Varying a minibinder against an Actinomycetes thioesterase

The target was a thioesterase from Actinomycetes: MTTATWPTIDDVSGLGTALSLVAPPEFEDGNGHVNVGHYYRLHMEAADAAFTALGFDEAYRDRTGHSVFSVEHHIRFHDESLVGDELSVHLRILGVAPKAIHGLTVVVNRSRGTIANTLEFLELHVDLTSRRTTPMPDDLTALLHDRVREHEALPWSLPLAGPMGVR

The starting minibinder was: MYVENLRDFDYDQLAVQIKDPFFGPSDDPADEVYPEEPEFPSEDEAVVRFRSRDHRVTVEVTVRRDPDTGFISDLRIRLDWDGLR

Here is the predicted structure of the unmutated complex.
Amino acid sequence: MTTATWPTIDDVSGLGTALSLVAPPEFEDGNGHVNVGHYYRLHMEAADAAFTALGFDEAYRDRTGHSVFSVEHHIRFHDESLVGDELSVHLRILGVAPKAIHGLTVVVNRSRGTIANTLEFLELHVDLTSRRTTPMPDDLTALLHDRVREHEALPWSLPLAGPMGVR
Amino acid sequence: MYVENLRDFDYDQLAVQIKDPFFGPSDDPADEVYPEEPEFPSEDEAVVRFRSRDHRVTVEVTVRRDPDTGFISDLRIRLDWDGLR
Repeated sequence: MTTATWPTIDDVSGLGTALSLVAPPEFEDGNGHVNVGHYYRLHMEAADAAFTALGFDEAYRDRTGHSVFSVEHHIRFHDESLVGDELSVHLRILGVAPKAIHGLTVVVNRSRGTIANTLEFLELHVDLTSRRTTPMPDDLTALLHDRVREHEALPWSLPLAGPMGVR
Repeated sequence: MYVENLRDFDYDQLAVQIKDPFFGPSDDPADEVYPEEPEFPSEDEAVVRFRSRDHRVTVEVTVRRDPDTGFISDLRIRLDWDGLR
């Protein structure tokens, strides 16, 4: 199999970098490969860092009583990584609705030049007290729409599940 | 990740990873989530559920294994949330 149908790691770098690390020894699954659970954690850390930078942080939750909650994740594993490999994680915002964010995080193995795995996500904005969805503030919604436009301008795509998206 | 038998997949570790994104962070040990008994529609597919303490939130995970290589190919994690009506 070739990587001709996939973006290069340089293509993905156009998203900016949410997280960068060298795969440490504790990521090993007993065979020298990075464990599935640690990949999931990398995706979550990258998304958390990116959403925090956008304004969805502890102060936001304390001030508003609102947060984003996951509705669906779909992680696809493409190539394995080894302890010592240089990894980076990148986030692409695919779509935004008043109450929902659709996106994708991508783990790049910079040592091997591969896309190791991807996580497609759907998040809802929720009032923590009522546990019901509620619209995001206009300023955050506008910022997210700007990010969608920036990311749509990139000349590449990765496969998506299809039914996941803003509804 | 190679998994010879999906019965040996680490569902407890999966619970740890999905807790905060799907159930919210909490310092209360009673809010920890645990895998219910997994179902195995085939040798290459497992379905496992996790529930909140009040059983109002259920997360369903489908784990798939590539039959040709034995590697985990994908996880699909979906929320079944009573309050999203």

All structures and binding outcomes here were computed, with no affinity measurements behind them.

Round 1 applied F22Y/F71I to the starting design, and predicted binding was improved. Binder Phe22 had lain against target residues Ser70 to His73, and Phe71 against target Glu80, but neither replacement held a stable contact. The benefit may have been indirect, since binder Asp20 gained a salt bridge to target Arg41, and Trp81 a hydrogen bond to the target's Ser70 backbone. This variant became the template for further mutation.

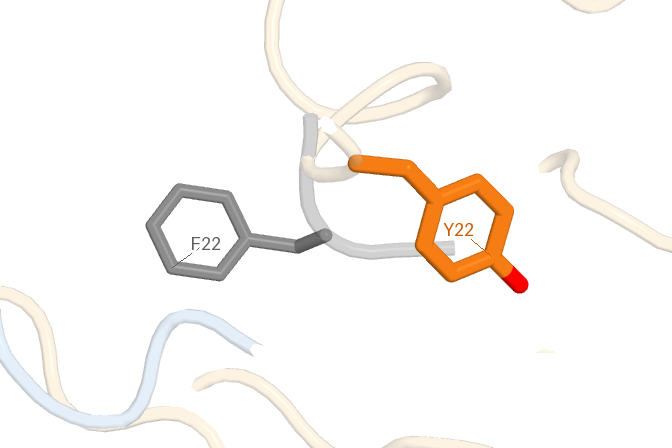
F22Y with the old binder overlaid on the new pose; close-ups show old side chains in gray, new ones in orange and any target residues in blue. The close-ups each come from a single predicted structure, whose polar contacts are dashed; only those that persist from model to model count as bonds in the text.

Round 2 tried F23Y/R56Q, which left predicted binding unchanged. Binder Phe23 had only grazed target Met44 and Ser70, as Arg56 had target Arg131, so little was lost when neither replacement engaged. The template stayed.

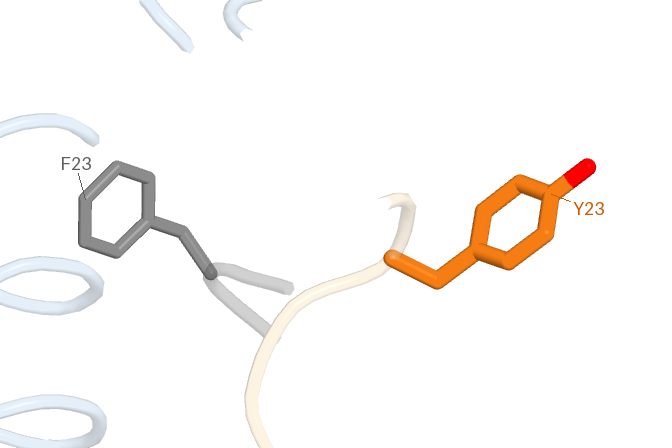
F23Y, with the old binder overlaid on the new pose.

In round 3, F23Y/D54L was predicted to be advantageous and was carried forward. Neither helix residue Tyr23 nor loop residue Leu54 touched the target consistently, so their contacts did not explain the result. Binder Arg56, however, now met target Arg131 through packing and a backbone hydrogen bond, perhaps because the neighboring loop had rearranged.

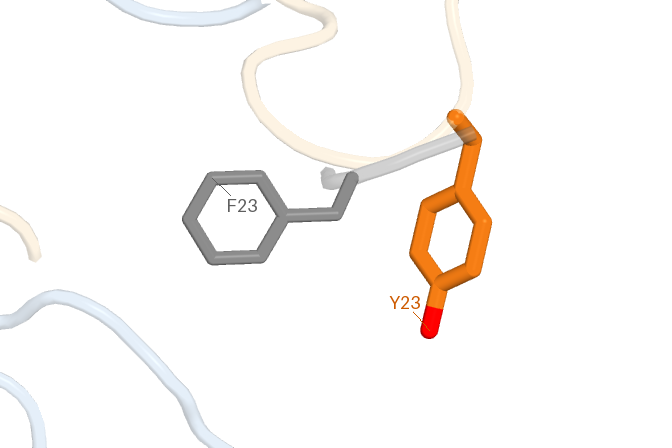
F23Y, with the earlier binder superimposed on the new pose.

Round 4 introduced L14M/D82N, which was predicted to be tolerated. Binder position 14 traded a glancing contact with target Gly37 for one with Tyr40. Position 82 still bonded to target Arg131 through its backbone, which either side chain allowed. Neither mutation was kept.

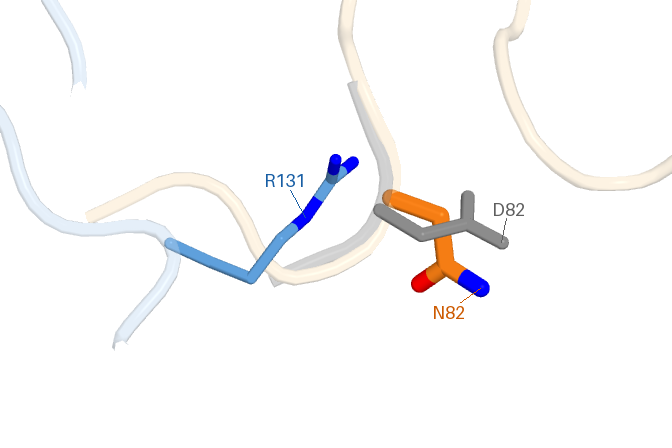
D82N beside target Arg131.

Round 5 combined P21A/Y23F, and the predicted effect was positive. In the binder's helix, Pro21 had rested on target Met44, whereas Ala21 settled against Tyr40 and Arg41. The restored Phe23 made no lasting contact. Small, helix-friendly alanine may have seated the helix better, though it was not tested alone. Both mutations entered the template.

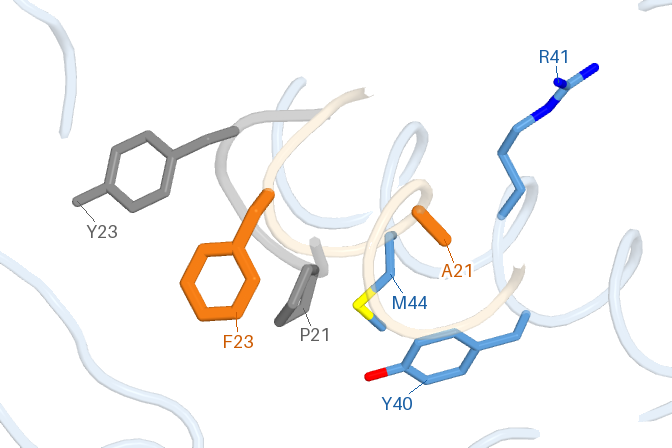
P21A/Y23F with target Tyr40, Arg41 and Met44, the old binder overlaid on the new pose.

With Y22L/R85Q in round 6, predicted binding was unchanged. By now binder Tyr22 lay against target Met44, Ser70 and His73 and hydrogen-bonded to Ser70. Leucine, lacking a hydroxyl, leaned on target Tyr40 instead. At the binder's tail, Gln85 preserved the backbone bonds to target Arg131 and Thr133. The template was retained.

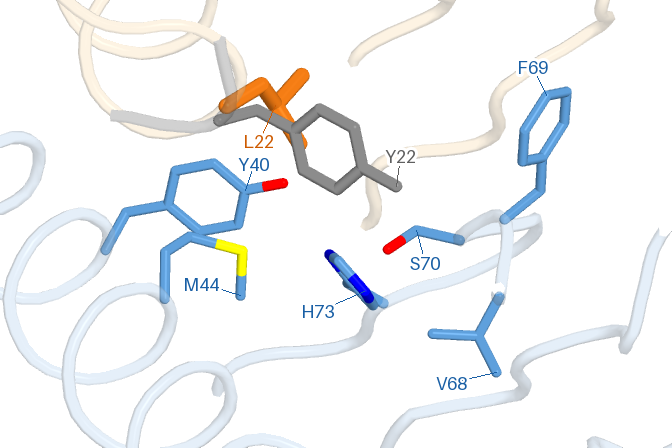
Y22L among target Tyr40, Met44, Ser70 and His73.

Round 7 tested Q13K/Y22L, a pair predicted to be tolerated but not adopted. Binder residue 13 only brushed target Asn35, whether neutral or charged. Leu22 again moved to target Tyr40, while binder Ile72 and Ile77 picked up target Val36 and His73, possibly offsetting the lost tyrosine contacts.

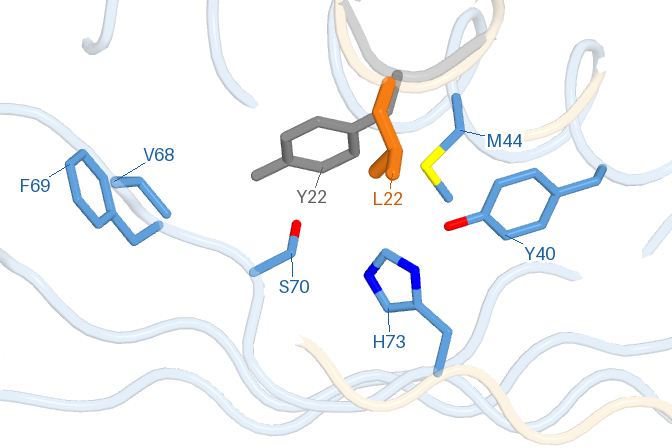
Y22L with target residues including Tyr40, Phe69 and Ser70.

In round 8, H55G/R76H reduced predicted binding and was dropped. On the binder's third strand, Arg76 had lain against target Glu72; His76 added a hydrogen bond there and touched target His74. Loop position 55 had no stable contact either way. Removing a positive charge near glutamate, or loosening the loop with glycine, could have been responsible. Binder Ala21 also lost its hold on target Tyr40 and Arg41.

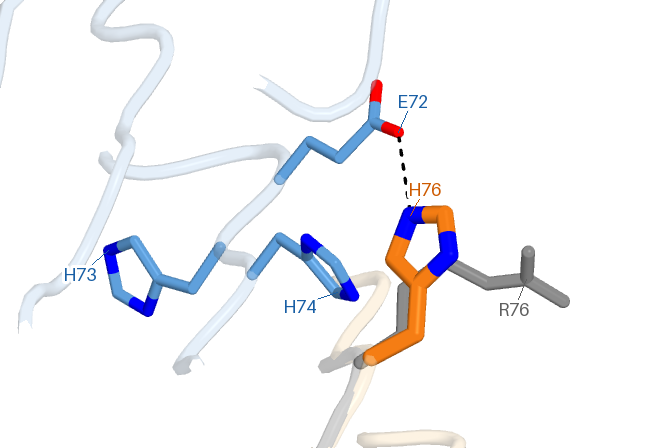
R76H opposite target Glu72, His73 and His74.

Round 9 made M1G/Q13R, with a neutral predicted effect. Binder Met1 had covered target Val36, whereas Gly1 formed a backbone hydrogen bond to target Glu80. Binder Ile72 reached Val36, perhaps standing in for the methionine, and Arg13 merely skimmed the target's Asn35 and His38. The template stood.

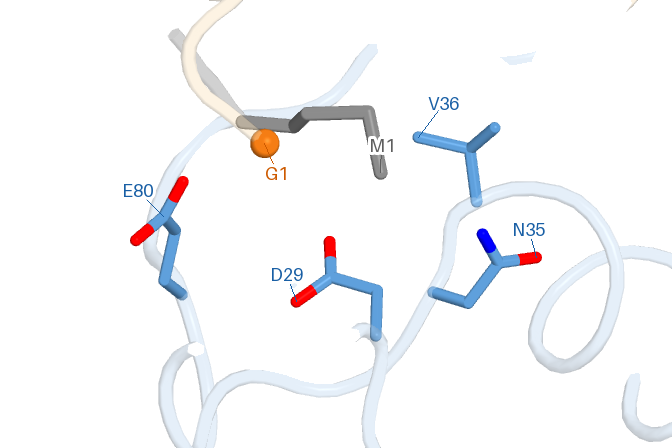
M1G near target Asp29, Asn35, Val36 and Glu80.

Round 10 paired Y22L/D74E, and predicted binding was unchanged. Binder Leu22 once more favored target Tyr40. Like aspartate, the longer Glu74 hydrogen-bonded to target His74, and it turned a packing contact with target Arg76 into a salt bridge. With no net benefit, the pair was set aside.

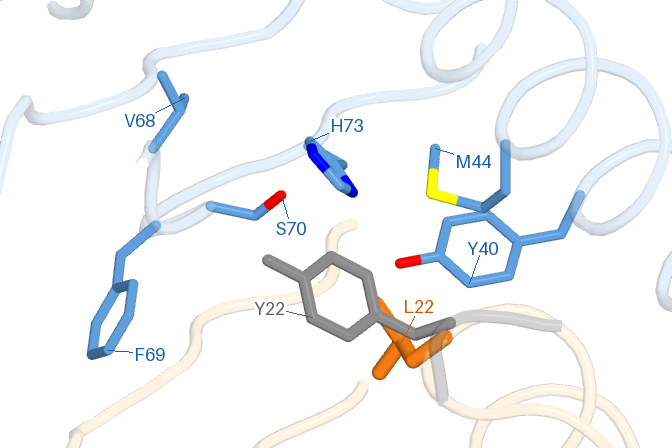
Y22L surrounded by target Tyr40, Met44, Val68, Phe69, Ser70 and His73.

Round 11 brought Q17E/W81Y, which was predicted to be damaging. Binder Glu17 stayed against target Gly37 but lost the glutamine's hydrogen bond to target Asn35, plausibly because a carboxylate cannot donate one. Binder Tyr81 retained the tryptophan's contact with target Phe69 and its bond to the Ser70 backbone, though with a smaller aromatic surface. Either change might have mattered, and both were discarded.

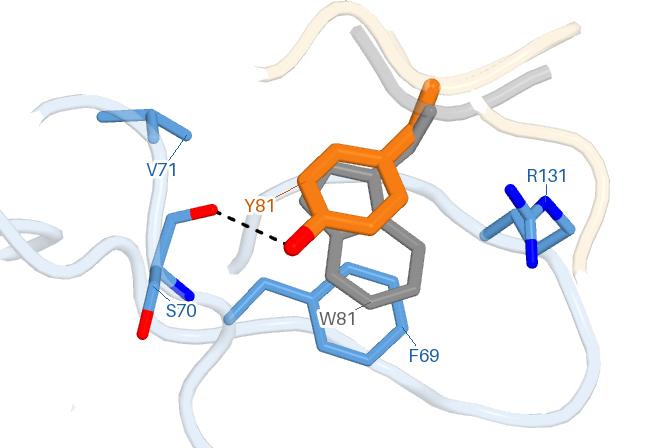
W81Y with target Phe69, Ser70, Val71 and Arg131.

For Q17H/I77Y in round 12, the predicted effect was negative, leaving the template in place. Binder His17 touched target Gly37 and His38 but lacked the bond to Asn35. Tyr77 kept the isoleucine's backbone pairing with target His73 and its contact with Tyr40. Its bulk may have displaced the binder's helix, as Ile18 parted from target Tyr40 and Ala21 from target Arg41.

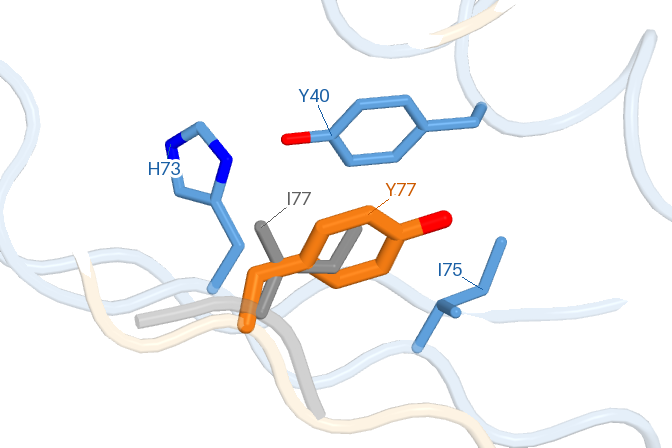
I77Y next to target Tyr40, His73 and Ile75.

Round 13 tested A21E/S73A, and predicted binding was reduced. Binder Ala73 preserved the serine's backbone pairing with target Phe77. Glu21 added target Gly37 to the alanine's contacts, but binder Ile18 left target Tyr40 and Tyr22 lost its bonds to target Ser70. This suggested that a larger, charged residue shifted the helix, although S73A could have contributed. Neither was kept.

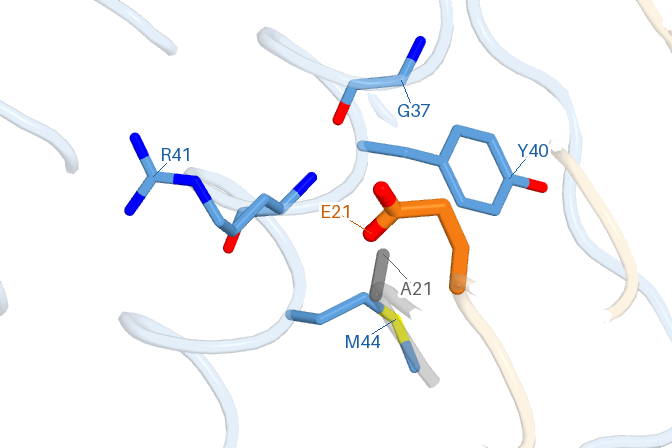
A21E facing target Gly37, Tyr40, Arg41 and Met44.

In round 14, I18V/R85Q was predicted to be tolerated. The binder's shorter Val18 still reached target Tyr40. Gln85 retained backbone bonds to target Arg131 and Thr133, and hydrogen-bonded to Arg132 where the arginine had packed. The tail thus seemed to rely mainly on its backbone. The template remained.

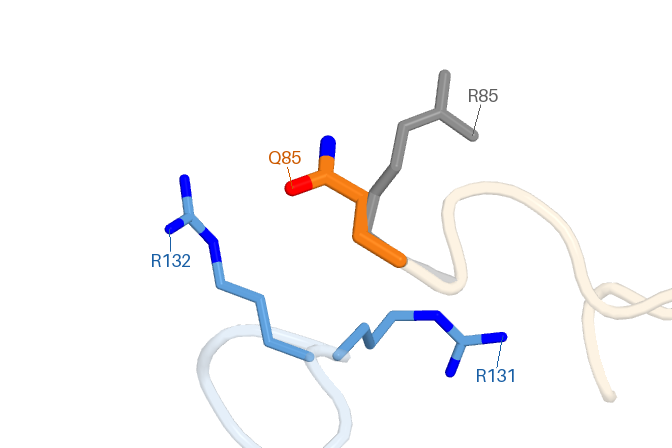
R85Q alongside target Arg131 and Arg132.

Round 15 tried D74E/D82L, with predicted binding unchanged. Binder Glu74 kept the hydrogen bond to target His74, but lost the aspartate's contact with target Arg76 and this time formed no salt bridge. Even hydrophobic Leu82 maintained the backbone bond to target Arg131. The pair was not carried forward.

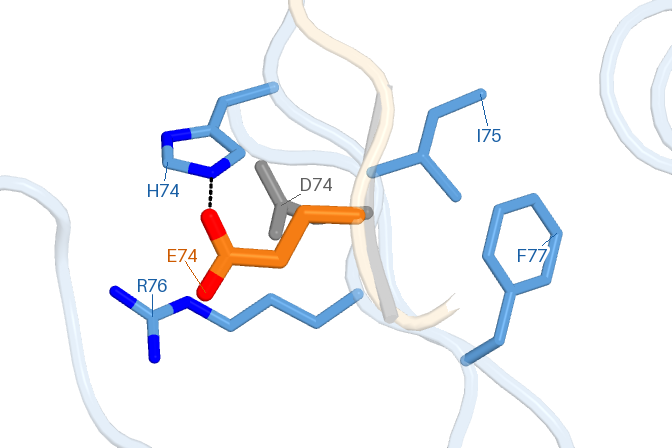
D74E across from target His74, Ile75, Arg76 and Phe77.

The best design was the round 5 template, P21A/F22Y/D54L/F71I relative to the start, and its predicted binding was greatly improved overall. Its sequence was: MYVENLRDFDYDQLAVQIKDAYFGPSDDPADEVYPEEPEFPSEDEAVVRFRSRLHRVTVEVTVRRDPDTGIISDLRIRLDWDGLR

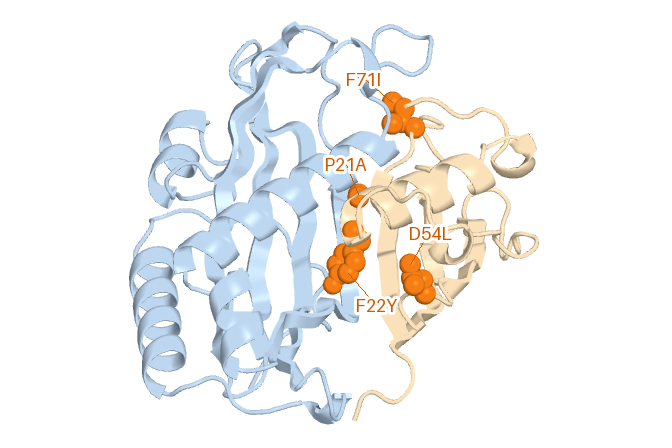
The final complex, with the target in pale blue, the binder in pale orange and side chains differing from the start as orange spheres.

The predictions favored a binder strand whose positions 73, 75, 77 and 79 paired backbone to backbone with target Phe77, Ile75, His73 and Val71. Along it, hydrophobic Leu75, Ile77 and Leu79 supplied packing, an acidic residue at 74 met target His74, arginines at 76 and 78 faced target Glu72, and Trp81 covered target Phe69. In the binder's helix, they favored glutamine at 17 for target Asn35, isoleucine or valine at 18 and small alanine at 21 for target Tyr40, and tyrosine or leucine at 22. Binder positions 82 and 85 held the target's Arg131 to Thr133 stretch largely by backbone bonds and accepted other side chains.

The changes to avoid, each seen only within a pair, were glutamate or histidine at binder position 17, glutamate at 21, tyrosine at 77 or 81, and glycine at 55 with histidine at 76. The models appeared to prefer a helix seated closely on target Tyr40, with nothing bulky crowding it.